# Minibinder variants against a bacterial nucleotidyltransferase domain protein

The target is a bacterial polymerase beta nucleotidyltransferase domain-containing protein.

Target sequence: MPFGLSETTVRTIHTIFQQHPAIDQVIIYGSRAKGNYKQGSDIDLTLIGDALTHDDLLQIMHEINESSIPYLVDLSIFHDISDPAVREHIQRRGCVFYQKIT

Starting binder sequence: SSSRMVEILIRRLKRRMKNNPPKKEKLARWVRLSLSYLSIEQVKLFLKNFKKIPAKGIPELHEYRKKVIEEALKEKIKEYGRNGKGSSKKNQ

Co-folded model of the target and the binder:
Amino acid sequence: MPFGLSETTVRTIHTIFQQHPAIDQVIIYGSRAKGNYKQGSDIDLTLIGDALTHDDLLQIMHEINESSIPYLVDLSIFHDISDPAVREHIQRRGCVFYQKIT
Amino acid sequence: SSSRMVEILIRRLKRRMKNNPPKKEKLARWVRLSLSYLSIEQVKLFLKNFKKIPAKGIPELHEYRKKVIEEALKEKIKEYGRNGKGSSKKNQ
């Protein structure tokens, strides 16, 4: 089970991302990427894509929230993250969660 | 339905709060993003139910709630004001 998530959970989120062509890649970070997650840990995701906008972020979050997944998803656009500690963690410890197929 | 989305969000948050609570900034960000597509009435219902989440293991939960509620409500009201400035009287 990748990142402690069921195949159904991963597939549900991937299906949402596939509908948004501005997403080039999504990185999972935090406890699920480090492997020290607990039951009910958040899913920490950051979106990579030069064409991503704040409206994209809002719409993707809405679609995740309309889904059946039982987790709190912390969603961001990587190039909008200003905290250097968060950026460094994502770069060093983040894992590819989704890659656009080209 | 109008209340179904709120119930789902509250259920997710309750499940999450059984562990260590999210940091205030993560919680505020999640609330802001999650409520972005909700009506004012749905936001009010969410905040009402958010107040009822048990404080077990979270000694500062009242401060979390006050800050998150105020910020989320302020942001939603400001968004409505900006949209109303541009178009809301046009259809009346």

All structures and binding outcomes here are predictions from a computer model of the interface, not measurements.

## 1. I8R and R12K

With I8R and R12K together in the binder's first helix, predicted binding is stronger than for the starting design. I8 only grazes target N65, whereas R8 lies against target E66 and hydrogen bonds to its backbone. R12 bonds to the backbone of target N65, S67 and I69 and to the N65 side chain; K12 bonds to the backbone of I64, N65 and I69.

A target helix ends here, and exposed carbonyls at such ends generally suit positive side chains. Neither mutation is tested alone, so they share the credit, and this candidate becomes the current lead.

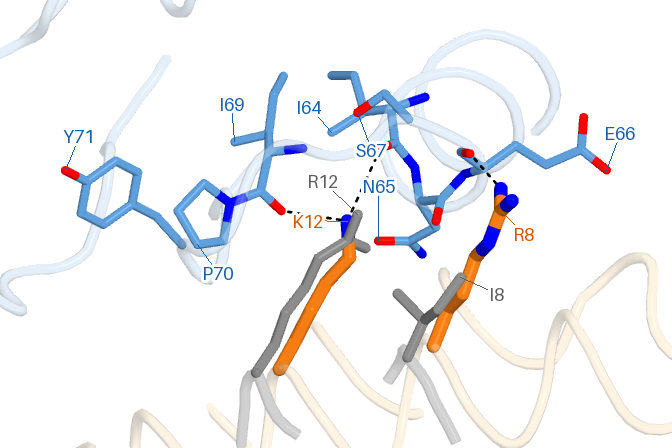
I8R and R12K, with old side chains in gray, new ones in orange, and target residues including I64, N65, E66 and I69 in blue. Only one of the repeated predictions is pictured each time, with dashes for its possible hydrogen bonds; only those that persist from model to model count as bonds in the text.

## 2. S36A and Y37L

This candidate pairs S36A, at the end of binder helix 2, with Y37L in the following loop, and predicted binding strengthens. The partners stay the same: position 36 rests on target L58, and position 37 on target L58, Q59 and H62.

Both mutations remove a hydroxyl beside a target leucine, which may give a better nonpolar match, and alanine also favors a helix more than serine does. Their effects cannot be separated, and both are carried forward.

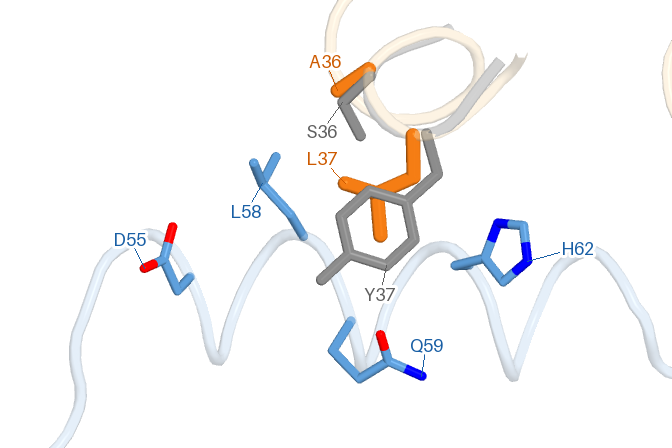
S36A and Y37L beside target D55, L58, Q59 and H62.

## 3. R16Q

R16Q, in binder helix 1, leaves predicted binding about the same. The arginine lies against target D42 and L72 and forms a salt bridge with D42. Glutamine keeps the packing but trades the bridge for hydrogen bonds to the backbone of target G40 and L72. Nearby, binder N20 gains contact with target S41, and binder K26 settles against D42.

The new interactions plausibly offset the lost charge pair. The current lead keeps R16.

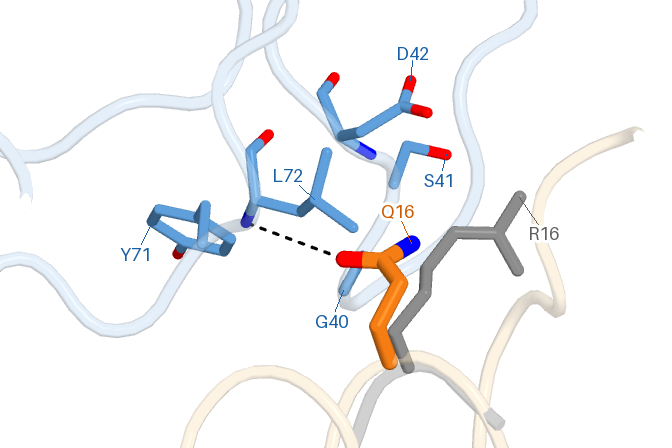
R16Q with target G40, S41, D42, Y71 and L72.

## 4. L45E

Predicted binding is essentially unchanged by L45E in binder helix 3. Neither leucine nor glutamate has a lasting contact with the target, which probably explains why adding a charge here matters so little. The mutation is not kept.

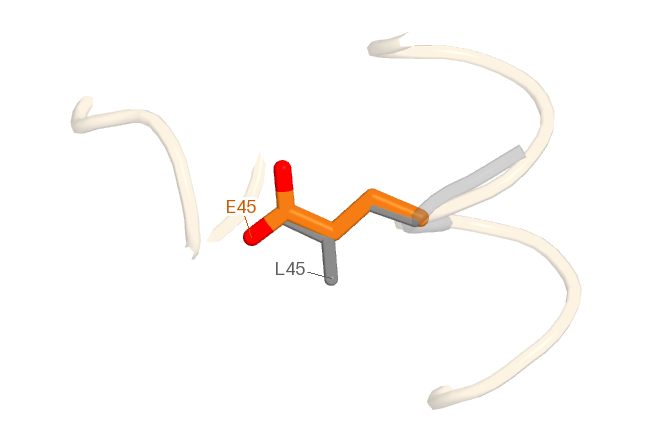
L45E, with no target residue near enough to be drawn.

## 5. R15F

R15F in binder helix 1 gives stronger predicted binding. In the current lead, R15 touches target P70 and hydrogen bonds to its backbone. Phenylalanine gives up that bond but spreads across target G40, P70 and Y71.

Glycine, proline and tyrosine offer uncharged surfaces that can suit an aromatic ring. The gain may come from that fit, or partly from removing a charge that is costly to shield from water. F15 joins the current lead.

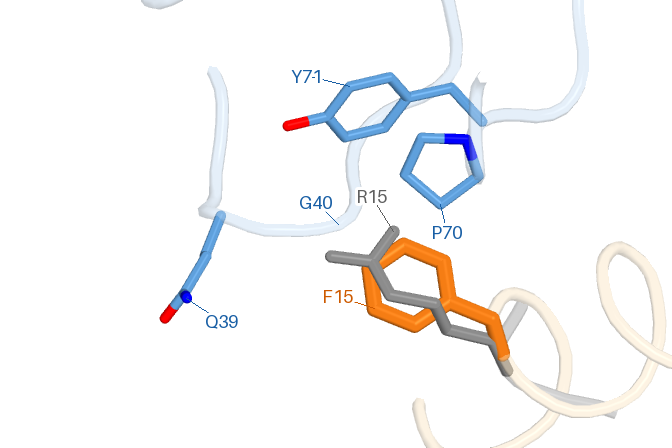
R15F next to target Q39, G40, P70 and Y71.

## 6. R32M

The candidate carrying R32M, in binder helix 2, is predicted to bind more weakly. Neither side chain holds a steady contact with the target, so the contacts do not explain the result. Longer-range attraction to the target's acidic residues is one untested possibility. R32 stays.

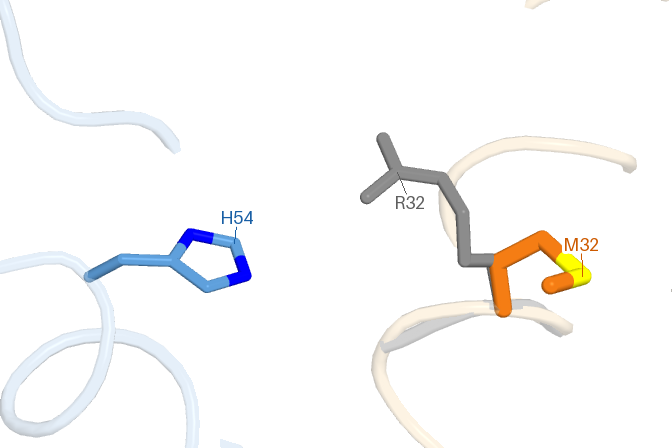
R32M with target H54.

## 7. L37I

L37I, in the loop after binder helix 2, weakens predicted binding. Leucine and isoleucine both sit against target L58 and H62, so the partners alone give no reason for the drop.

The side chains match in size, but isoleucine branches closer to the backbone, which may fit the surface or the loop conformation less well. The current lead retains L37.

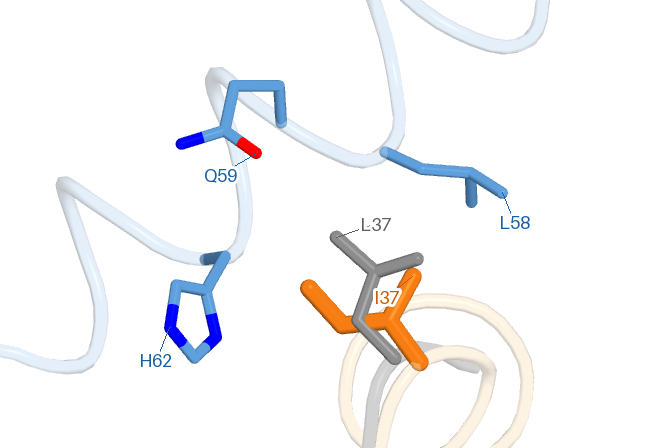
L37I alongside target L58, Q59 and H62.

## 8. L9F

With L9F in binder helix 1, predicted binding is far weaker. L9 rests against target N65, while F9 makes no persistent target contact. The losses extend to other positions: binder M5 comes away from target H62 and N65, and binder L33 from target L57.

Since both interface helices are affected, the larger ring probably fails to fit the leucine's space and shifts how the binder sits. L9 is retained.

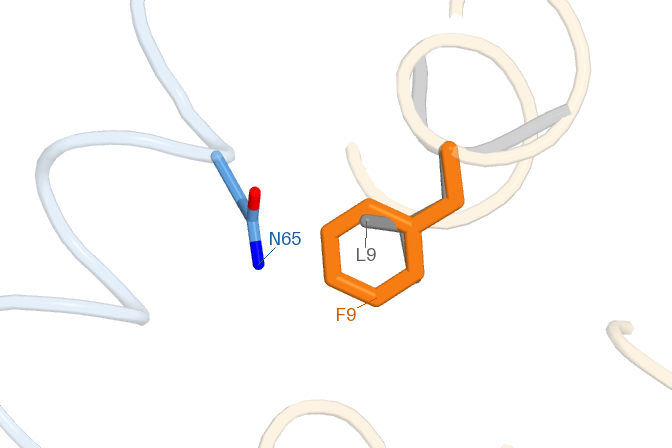
L9F near target N65.

## 9. P22H

Predicted binding drops with P22H, in the loop joining binder helices 1 and 2. Proline only brushes target D42, and histidine has no stable partner on the target. Binder N19 and N20 pick up contacts with target G40, but binder R16 loses its packing against D42.

Proline restricts the backbone, so it may help by holding the loop in a shape that positions its neighbors. The current lead keeps P22.

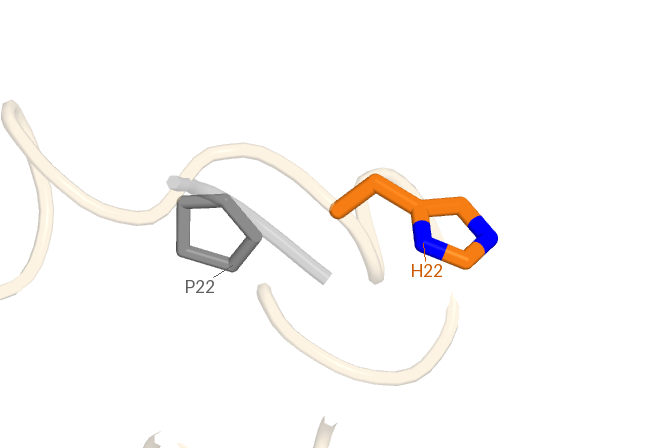
P22H, with the old binder laid onto the new pose and no target residue close enough to be drawn.

## 10. W30A

W30A, in binder helix 2, makes little difference to predicted binding. Tryptophan spans target M61 and L72, whereas alanine reaches only L72. Binder K12 and L13 gain packing against target Y71 and L72 respectively, and binder K26 gains a salt bridge to target D74. Meanwhile, binder R8 and L9 lose their packing against target E66 and N65.

The interface appears to resettle around the smaller residue, making up for the missing ring. W30 remains in the current lead.

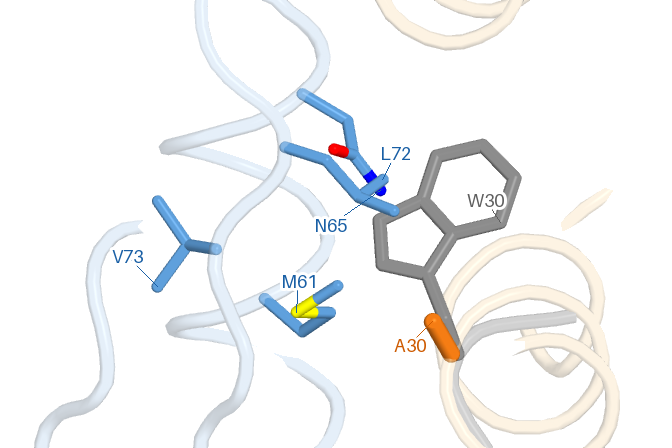
W30A with target M61, N65, L72 and V73.

## 11. W30R

At the same position, W30R makes predicted binding much weaker. Where tryptophan covers target M61 and L72, the arginine's contacts are unknown, because this candidate cannot be placed reliably on the target.

Alanine is tolerated here, so losing the ring is unlikely to be the whole cause. More probably, a long, charged side chain is poorly accommodated against this nonpolar patch. The mutation is dropped.

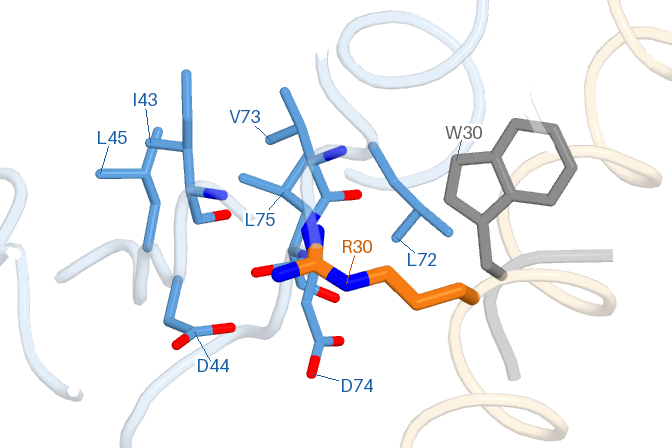
W30R laid onto the earlier design's pose, with target residues including D44, L72, V73, D74 and L75.

## 12. F15M and A36M

Combining F15M in binder helix 1 with A36M in helix 2 leaves predicted binding about level with the current lead. F15 covers target G40, P70 and Y71, while M15 only skims P70. At position 36, methionine meets target L58 just as alanine does.

An uncharged, nonpolar residue may be enough at position 15, or a gain at 36 may mask a loss there. The pair cannot distinguish these readings, and neither mutation is adopted.

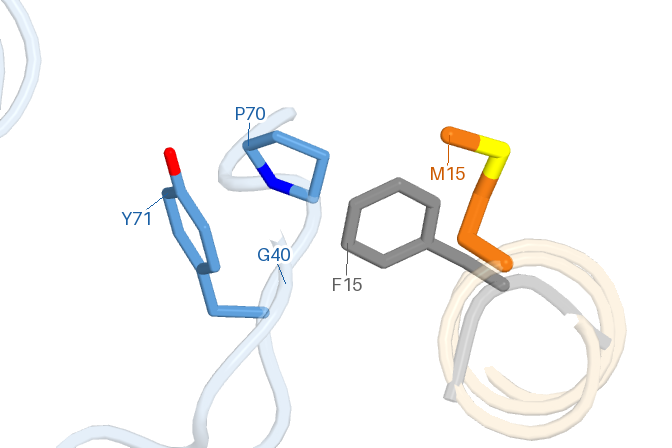
F15M beside target G40, P70 and Y71.

## 13. R65L

R65L, in binder helix 4, strengthens predicted binding. Neither residue has a sustained contact with the target, and the differences appear elsewhere. Binder K26 gains a salt bridge to target D74, binder R29 a hydrogen bond to the backbone of target L75, and binder K12 packing against target Y71. In exchange, K12 loses its packing with target N65 and its bond to the S67 backbone, and binder R8 stops packing against target E66.

The effect seems indirect, perhaps through the way the binder's helices settle together. L65 is taken into the current lead.

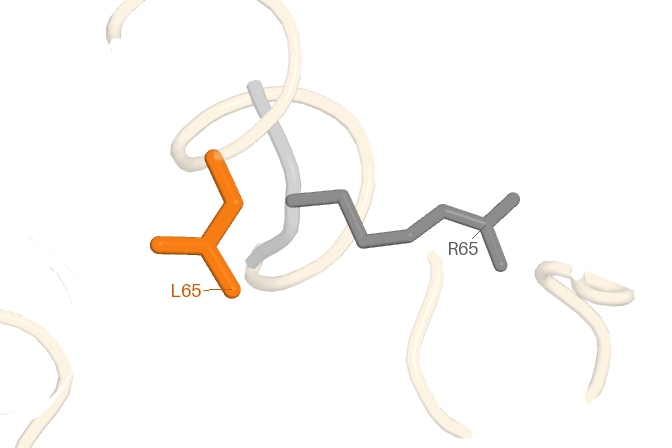
R65L, with no target residue within drawing distance.

## 14. R8A and R29L

Together, R8A in binder helix 1 and R29L in helix 2 yield weaker predicted binding. R8 hydrogen bonds to the backbone of target E66. R29 forms a salt bridge with target D74, bonds to the L75 backbone and leans on S76. Neither replacement keeps a steady hold on the target.

Alanine and leucine side chains offer no charge or hydrogen bond donor, a likely reason for the loss, though the share of each is unknown. Both arginines stay.

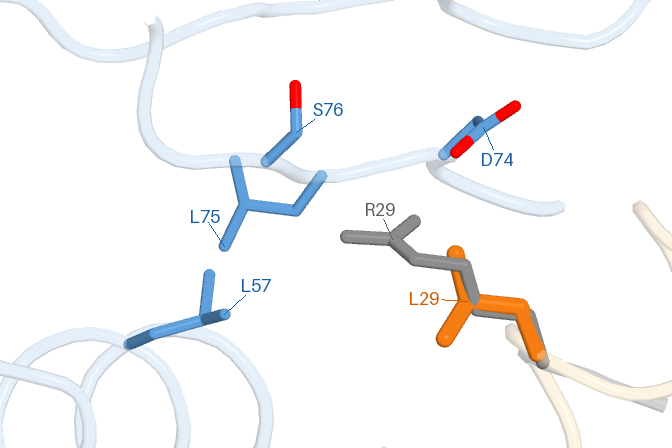
R29L with target L57, D74, L75 and S76.

## 15. R8M and R29K

When the same positions receive R8M and R29K, predicted binding holds roughly steady. Methionine, like alanine, loses the bond to target E66. Lysine preserves the salt bridge to target D74 and the bond to the L75 backbone, though not the contact with S76.

Set beside the previous candidate, this suggests that a positive donor at position 29 matters more than the bond from position 8. That remains an inference, since neither position is varied alone. The current lead is unchanged.

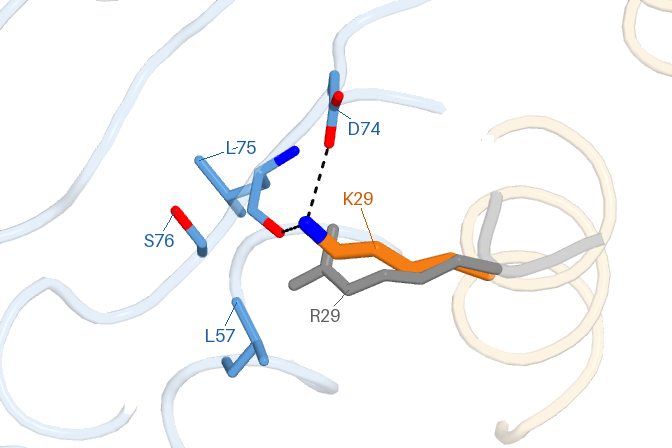
R29K with target L57, D74, L75 and S76.

## 16. M5H

M5H, early in binder helix 1, has no clear effect on predicted binding. Methionine lies along target H62, N65 and E66, and histidine keeps N65 and E66. Target M61 also changes partners, from binder W30 to binder L33.

This largely polar stretch of target helix seems to accept either side chain. M5 is kept.

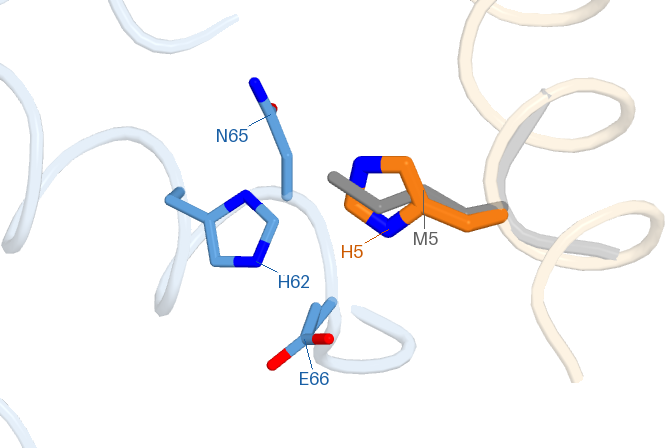
M5H against target H62, N65 and E66.

## The final design

The best design overall is candidate 13, which carries I8R, R12K, R15F, S36A, Y37L and R65L. Its predicted binding is far stronger than that of the start, and its interface is modelled with confidence.

Final binder sequence: SSSRMVERLIRKLKFRMKNNPPKKEKLARWVRLSLALLSIEQVKLFLKNFKKIPAKGIPELHEYLKKVIEEALKEKIKEYGRNGKGSSKKNQ

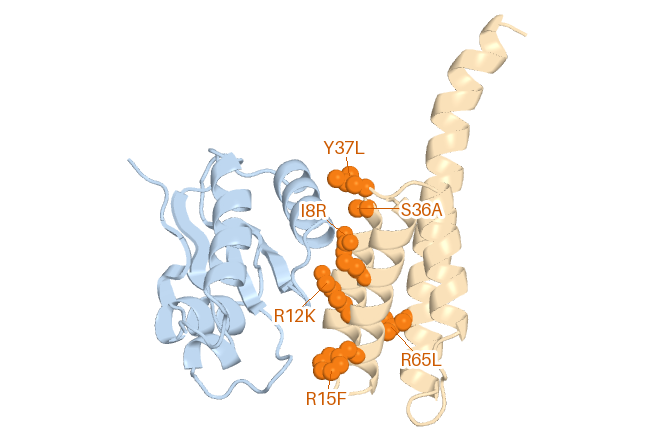
The whole final complex, with the target in pale blue, the binder in pale orange, and side chains that differ from the start as orange spheres.

## What the predictions favor

The predictions favor positive side chains facing the target's acidic D42, D44 and D74, supplied by binder R16, K26 and R29. Glutamine is tolerated at 16, and lysine appears to serve at 29. Where the target helix runs into the loop at I69, binder K12 and R8 donate hydrogen bonds to the backbone, although the bond from R8 looks dispensable.

Nonpolar side chains carry much of the rest. Phenylalanine is favored over arginine at binder position 15, by the target's G40 and P70 loops. Binder L33, A36 and L37 line the target helix from L57 to H62, while binder M5, L9 and the hydrogen-bonding S34 gather around target N65. Binder position 30, facing target M61 and L72, accepts tryptophan or alanine. Away from direct contact, the model prefers leucine to arginine at binder position 65.

The changes most to avoid are arginine at binder position 30 and phenylalanine at 9. Predicted binding also suffers from isoleucine at 37, from R8A combined with R29L, and from P22H or R32M, even though those last positions have little or no contact with the target.